Redesigning a nanobody against an Hpt domain-containing protein

The target is an Hpt domain-containing protein from Roseobacteraceae: MSDDASQISFLDPHVTDRYRHLAGFLSIEAAALHELLVACECYEAGQAVVRLIERVTCDIRDLPAMRADLDLVLRNLAEVGAGALDRAWTNGSAPADLDAAVRFYGARLGDLSARL

The starting nanobody, numbered sequentially rather than by an antibody scheme, is: DVQLVESGGGLVNPGGSLRLSCAASGRTISSDIMGWFRQAPGKEREFVVAIDDDGGTLDAVSLEGRFTISRDNAKNTVYLQINSLRPEDTAVYYCASDPGSKPSFYFRPSAYDYWGQGTLVTVSS

Backbone model:
């Protein structure tokens, strides 16, 4: 059932286009995103990024699994923004690159997840 | 020496479209990450879009998908298509290139080694 639904979804040119945009994002930023998540001790989300890029690299288009992994990364980025920044200010300043990266990736991935 | 030369800027009406070009010389850019940035007067340089060697793209959500990057490796050139132009799109637009192989935040200017001199886009108010 899910395999048939996935095949039907990829015959839809709008779904194929959205997969291509996600694949392009991951091709450019997955390594930096993974390093960000590991630095924030978000290891489960880091593994989700690894699974996402592996699927894209091997052309495995399991959209429900990819959406679930993307949502996991999004939840962790939102939590990092609220929690890690708060803790850093309690103990010192957060690096400007970390805050900017969390906001940029959160916005980009949120849009990609909503459209996937 | 490596040069990136942007062209195609000018004065346009709101709602219009414009296509910018960035021609590279001194190195082949077919394996580079290529990016477009813009800088409005009195503001910091802002990320617009980027493209990798396989055609993958990264863009800023705040720009609402109105900006599309493409590359033509036969001409050693990248393009920026700007649609639904608004007065706040008025800026100098810069092309940038990173030949590197290490992880970088490609929405940041510091990820790029080579820069063009820019082309001015003015959208009438």
């Amino acid at each position: 059932m899910s395999d048939d639904a996935s095949q039907i979804s990829f015959l839809d040119p709008h779904v194929t286009d959205r997969y291509r945009h996600l694949a392009g994002f991951l091709s450019i930023e997955a390594a930096a995103l993974h390093e960000l998540l590991v630095a924030c001790e978000c290891y489960e989300a880091g593994q989700a990024v690894v699974r996402l890029i592996e699927r894209v690299t091997c052309d495995i288009r399991d959209l429900p699994a990819m959406r679930a992994d993307l949502d996991l990364v999004l939840r962790n980025l939102a939590e990092v923004g609220a929690g890690a920044l708060d803790r850093a200010w309690t103990n010192g300043s957060a690096p400007a690159d970390l805050d900017a990266a969390v906001r940029f990736y959160g916005a980009r991935l949120g849009d990609l997840s909503a459209r996937l | 020496d490596v040069q990136l030369v942007e062209s195609g800027g000018g004065l346009v009406n709101p709602g219009g479209s414009l296509r910018l070009s960035c021609a590279a010389s001194g190195r082949t850019i077919s394996s580079d990450i290529m990016g477009w940035f813009r800088q409005a007067p009195g503001k910091e340089r802002e990320f617009v879009v980027a493209i990798d060697d396989d055609g993958g793209t990264l863009d800023a959500v705040s720009l609402e998908g109105r900006f599309t990057i493409s590359r033509d490796n036969a001409k050693n050139t990248v393009y920026l298509q700007i649609n639904s132009l608004r007065p706040e799109d008025t800026a100098v637009y810069y092309c940038a290139s990173d030949p590197g192989s290490k992880p970088s935040f490609y929405f940041r200017p510091s990820a790029y080694d080579y820069w063009g001199q820019g082309t001015l886009v003015t959208v009438s108010s």

All structures and binding changes described here are computed predictions, not laboratory measurements.

The first mutant is F107Y/R108I, in the binder's CDR3 loop. Phe107 rests against the target's Ala100, Ala101 and Phe104, while binder Arg108 forms a salt bridge with target Asp97. On this prediction, the pair would make binding much weaker, and the starting design remains the parent sequence. The mutant has no reliable placement on the target. Isoleucine cannot make the salt bridge, and tyrosine may push a hydroxyl into a nonpolar patch, so either could be responsible.

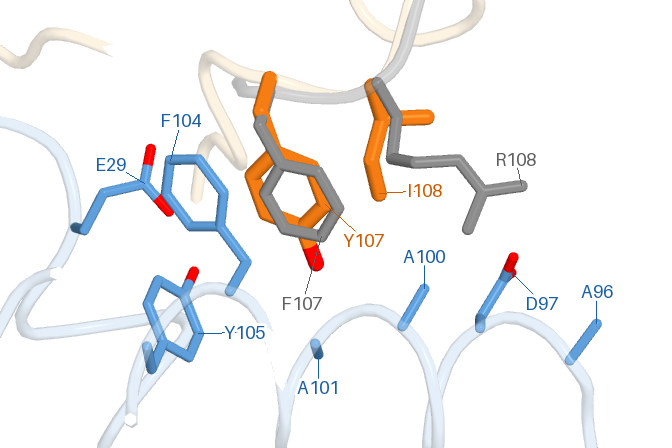
F107Y/R108I is laid onto the parent's pose near target Asp97, Ala101 and Phe104, with old side chains gray, new ones orange and target residues blue. Throughout, dashed lines are the polar contacts of just the one model drawn; the description keeps to bonds found in a majority of the models.

Next comes D52N/D53S/P103G/F107G. In CDR2, Asp52 hydrogen-bonds to target Ser27 and touches Ile28, while Asp53 has no steady contact. Binder Pro103 meets target Ala31 and Glu35, and Phe107 sits on its nonpolar patch. This variant probably binds far less strongly. No dependable complex emerges, plausibly because the glycines remove packing surface and loosen CDR3.

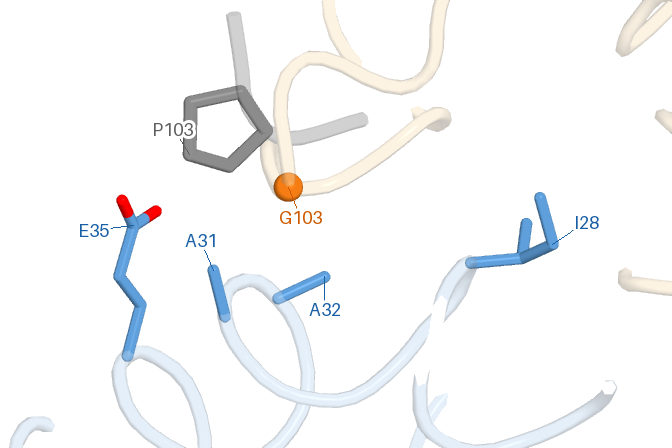
P103G is shown with target Ala31, Ala32 and Glu35.

D52E/Y106H lengthens the binder's acidic side chain beside target Ser27 and replaces Tyr106, which lies against target Ile28 and Glu29 and makes a backbone hydrogen bond to the latter. The binder carrying this pair is predicted to underperform the parent sequence. Its position is uncertain, but glutamate may be too long for the site, or histidine may cover Ile28 less well.

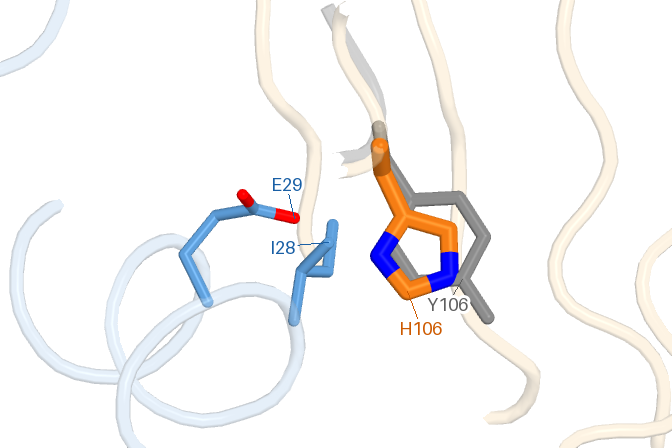
Y106H is shown with target Ile28 and Glu29.

D52N/K102V turns binder Asp52, the partner of target Ser27 and Ile28, into an amide, and replaces Lys102, a CDR3 residue without a steady target contact. In the prediction, the change seems to help a great deal, and both replacements enter the parent sequence. Asn52 keeps the same hydrogen bond and packing, and Val102 also stays off the target. A neutral residue may be easier to bury against a helix bearing the target's Glu29, or valine may favor a useful loop shape. Neither is tested alone, so the credit belongs to the pair.

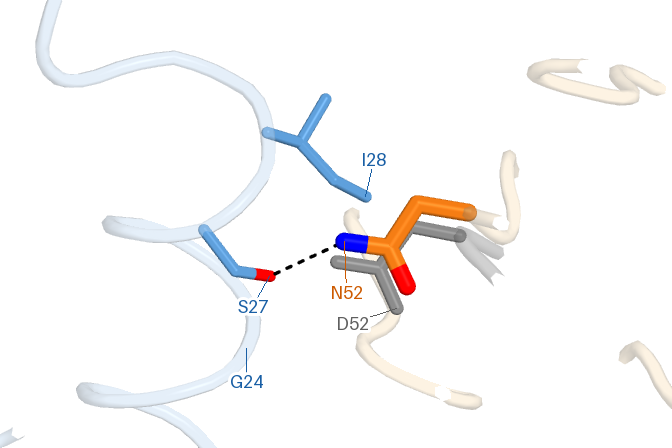
D52N is shown with target Gly24, Ser27 and Ile28.

D53S/D98N neutralizes aspartates in CDR2 and CDR3, neither in steady contact with the target. This variant is expected to bind less tightly than the parent sequence and is set aside. The new residues make no steady contacts either. Elsewhere, binder Leu58 reaches target Arg108, while binder Phe105 loses a contact with target Asp97 that the parent has. The effect may be indirect, through a shift in the loops.

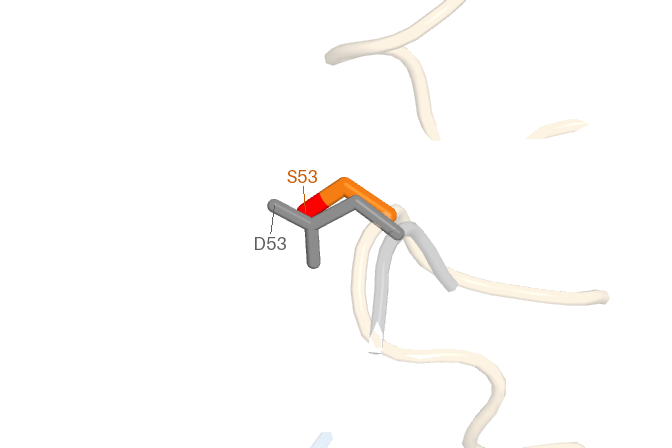
D53S is shown with no target residue close enough to draw.

T57M/D59H/F105N/Y106F alters both of these loops. In the parent, Thr57 only grazes target Gly24, Phe25 and Ile28, and Asp59 forms a salt bridge with target Arg108. Phe105 nestles among target Ala32, Asp97, Ala101 and Tyr105, while Tyr106 covers target Ile28 and Glu29. The short version: much worse predicted binding. There is no trustworthy structure to inspect, though losing a charge pair and trading an aromatic ring for a small polar group are both plausible costs.

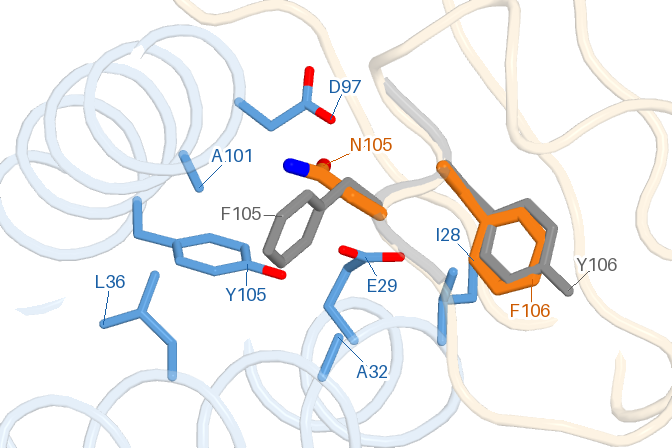
F105N/Y106F is laid onto the parent's pose near target Ile28, Glu29, Ala32 and Tyr105.

In D53S/D54K/G56Y/Y106N, the binder's two aspartates have no steady target partners, Gly56 brushes target Gly24, Ser27 and Ile28, and Tyr106 leans on target Ile28 and Glu29. As modelled, these replacements would make binding much weaker. Tyr56 does settle against target Ala23, Gly24 and Ser27, and binder Leu58 picks up target Arg108. However, Asn106 stops packing against target Glu29, despite keeping the backbone bond. Binder Asn52 also loses its hydrogen bond to target Ser27, and framework Val61 leaves target Ala107. The added contacts apparently do not repay the disturbance.

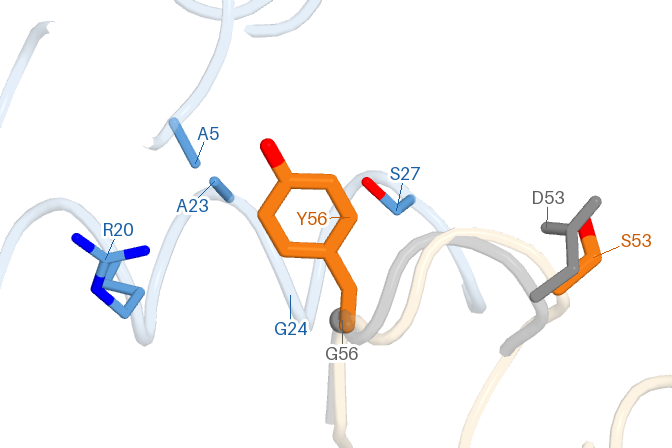
G56Y/D53S is shown with target Ala23, Gly24 and Ser27.

I29F/S31N/D98N/P99D changes two positions in CDR1 and two in CDR3, none with a steady target contact. The prediction is that this variant binds more strongly, so all four join the parent sequence. The new residues also stay off the target, but binder Thr57 recovers the starting design's backbone-to-backbone hydrogen bond with target Phe25, and binder Phe107 now reaches target Glu29. This suggests better positioning of the existing interface. D98N appeared earlier in a mutant that fared worse, so its own contribution remains unclear.

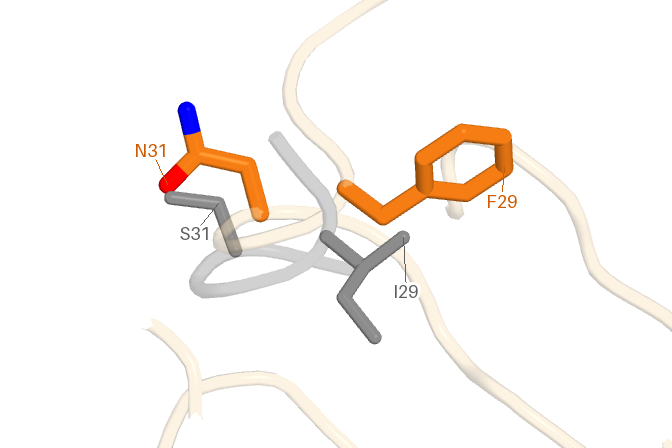
I29F/S31N is shown with no target residue close enough to draw.

I33Y/F105T enlarges a CDR1 residue that skims target Ile28 and shrinks Phe105, which now contacts target Ala32, Asp97, Leu98, Ala101 and Tyr105. The change seems to hurt predicted binding badly. The binder finds no convincing position. Threonine is probably too short to span the target's helices as phenylalanine does, although Tyr33 could also crowd the interface.

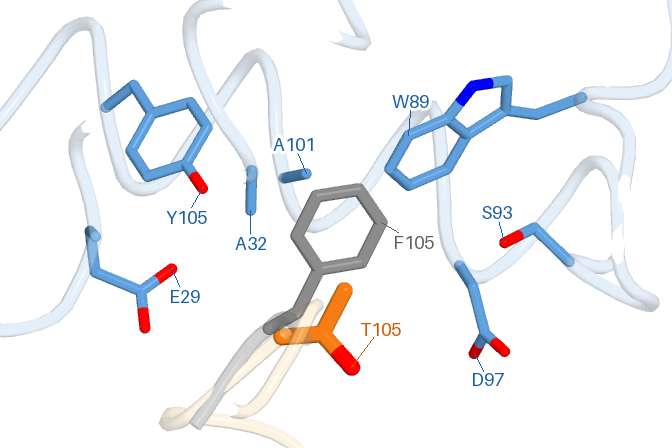
F105T is laid onto the parent's pose near target Ala32, Asp97, Ala101 and Tyr105.

S104P/Y106Q replaces binder Ser104, in light contact with target Glu29 and Ala32, along with the tyrosine over target Ile28 and Glu29. This variant is computed to bind far less tightly than the parent sequence. Pro104 meets target Ala32, and Gln106 retains the tyrosine's partners and backbone bond. Yet binder Phe105 loses target Leu98, and binder Phe107 loses target Glu29, suggesting that the replacements unsettle the neighboring rings.

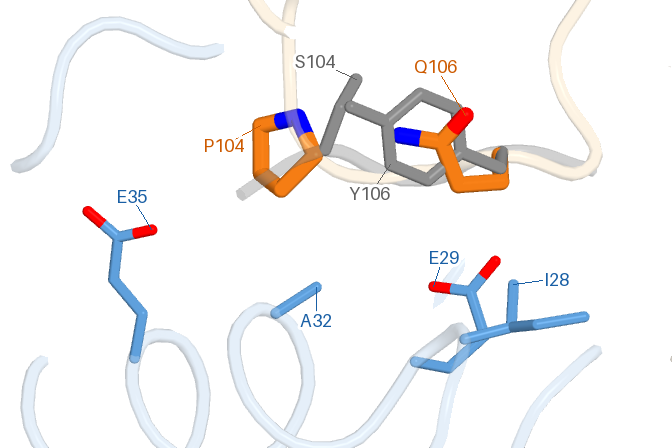
Y106Q/S104P is shown with target Ile28, Glu29 and Ala32.

I33V/I51L/D59Q/Y106W involves two binder isoleucines at the fringe of target Ile28, the aspartate paired with target Arg108, and the tyrosine on target Ile28 and Glu29. In short, the prediction is much worse binding. The bound arrangement is unresolved. Glutamine gives up the salt bridge and tryptophan may be too bulky, but their effects cannot be separated from those of the milder replacements.

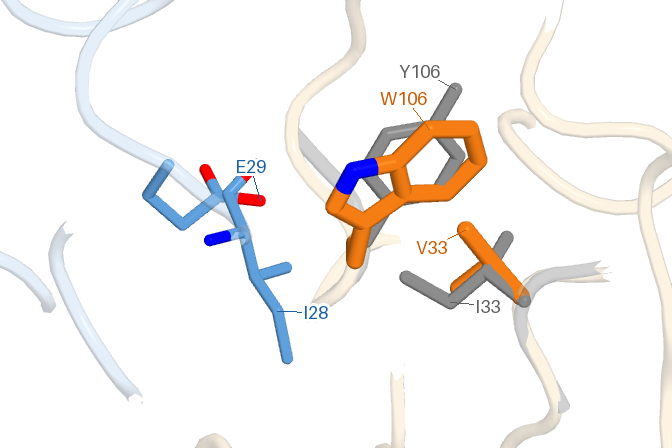
Y106W/I33V is laid onto the parent's pose near target Ile28 and Glu29.

In L58Y/S104T/Y106I/S110N, binder Leu58 starts out tucked among target Phe25, Ile28, Glu29 and Phe104, sharing Ile28 and Glu29 with binder Tyr106. Ser104 lightly touches target Glu29 and Ala32, and Ser110 just reaches target Asp97. On this prediction, the set would weaken binding greatly. No reliable complex results. Tyrosine may overfill the leucine's space, and a branched isoleucine may substitute poorly for a flat ring.

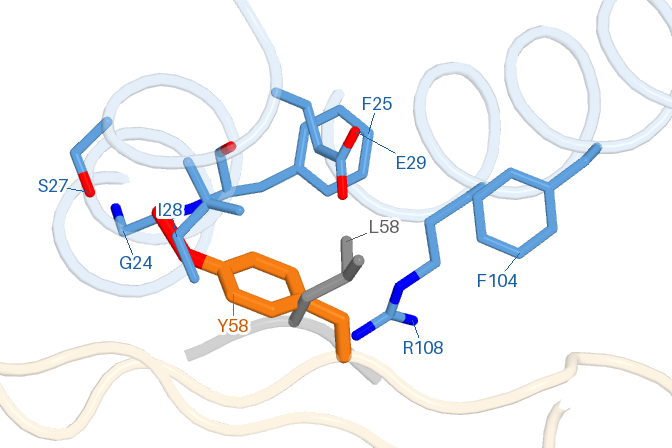
L58Y is shown with target Phe25, Ile28, Glu29 and Phe104.

F105I/F107L exchanges two CDR3 rings for aliphatic side chains. Both rings contact target Ala101 and Tyr105, with Phe105 extending to the target's Ala32, Asp97 and Leu98, and Phe107 to its Glu29 and Phe104. The variant is predicted to bind much less strongly and cannot be placed with confidence. Since both replacements are hydrophobic, ring size or shape probably matters at one or both positions.

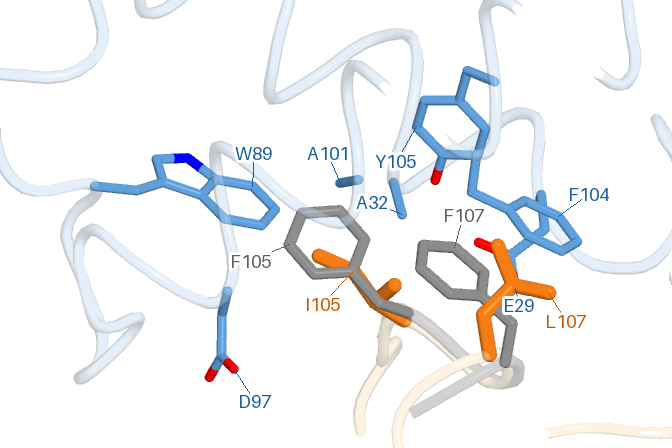
F105I/F107L is laid onto the parent's pose near target Ala101, Phe104 and Tyr105.

P103T/Y106F replaces the binder proline lying against target Ala31, Ala32 and Glu35, and removes the hydroxyl from the ring on target Ile28 and Glu29. The change seems to hurt modelled binding. Phe106 preserves the tyrosine's packing and backbone bond, whereas Thr103 has no steady target contact. That points toward the proline, without excluding a role for the hydroxyl.

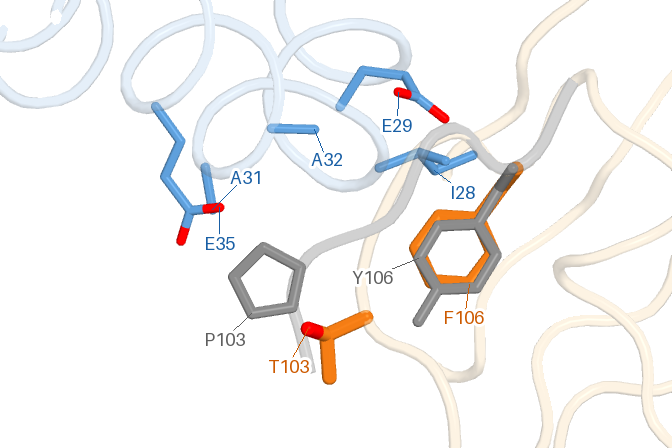
Y106F/P103T is shown with target Ile28, Glu29, Ala31 and Glu35.

I33V/Y106L trims the binder isoleucine that grazes target Ile28 and replaces the tyrosine resting on target Ile28 and Glu29. This variant is expected to bind far less tightly than the parent sequence. Both new residues keep their predecessors' contacts, and binder Phe105 adds target Leu36. However, binder Thr57 loses its backbone bond to target Phe25, and binder Phe107 parts from target Glu29. The tyrosine may therefore help hold other contacts in place.

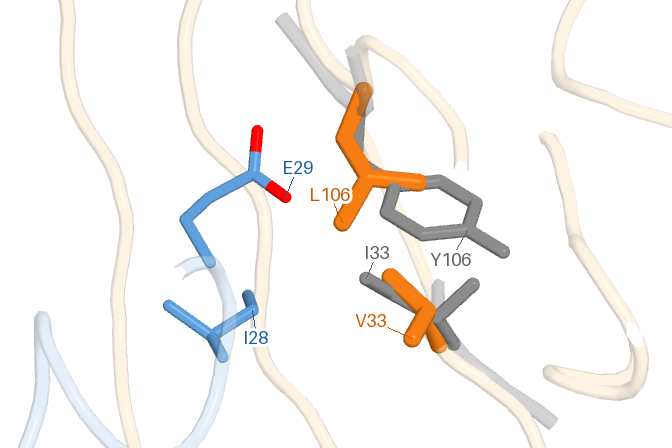
Y106L/I33V is shown with target Ile28 and Glu29.

I51L/P103R/S104Y/F107I changes binder Ile51, which skims target Ile28, and Ser104, which skims target Glu29 and Ala32. It also removes the proline on target Ala31, Ala32 and Glu35 and the ring on target Glu29, Ala101, Phe104 and Tyr105. The computed verdict: likely much worse binding. With no settled structure, crowding from the larger residues and loss of proline and ring packing are only possible explanations.

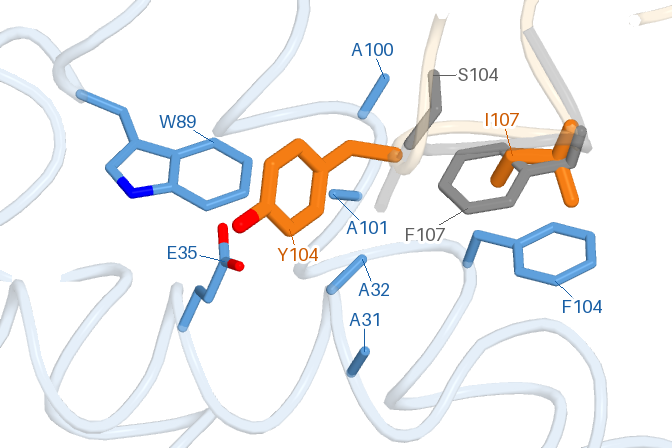
F107I/S104Y is laid onto the parent's pose near target Ala32, Glu35, Ala101 and Phe104.

The best design overall carries I29F/S31N/D52N/D98N/P99D/K102V. It is predicted to bind far better than the start, with moderate confidence in the modelled interface. Its sequence is: DVQLVESGGGLVNPGGSLRLSCAASGRTFSNDIMGWFRQAPGKEREFVVAINDDGGTLDAVSLEGRFTISRDNAKNTVYLQINSLRPEDTAVYYCASNDGSVPSFYFRPSAYDYWGQGTLVTVSS

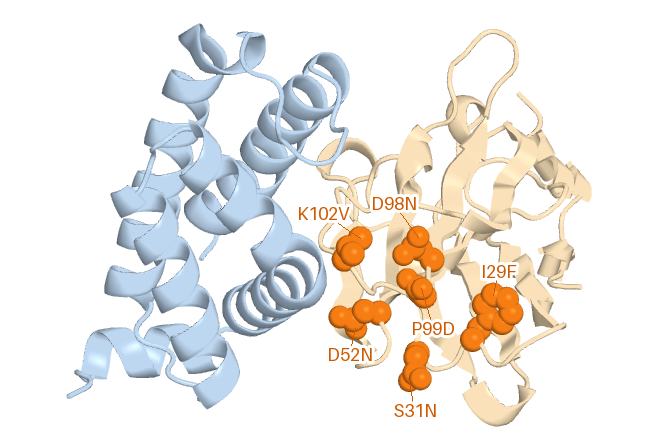
The whole final complex shows the target in pale blue and the binder in pale orange, with side chains that differ from the start as orange spheres.

Against this target, the predictions favor an aromatic CDR3 stretch laid across the helices. Binder Phe105 and Phe107 link the target's Glu29 and Ala32 region to the surface around its Ala101 and Tyr105, while binder Tyr106 covers target Ile28 and Glu29. Every mutant altering one of these rings fares worse, although none changes just one residue. The binder's compact, nonpolar Leu58 and Pro103 extend the packing, supported by framework Phe47 and Val61.

Around that core, the predictions favor an acid at binder position 59 for target Arg108, a base at binder position 108 for target Asp97, and the binder's Thr57 backbone within reach of target Phe25. Neutral Asn52 facing target Ser27 is favored together with Val102. What they disfavor are combinations that shrink or enlarge the rings, break the salt bridges or add bulk at binder positions 33, 56 and 58. The predicted gains come from keeping the contact residues nearly intact while changing loop positions that do not steadily touch the target.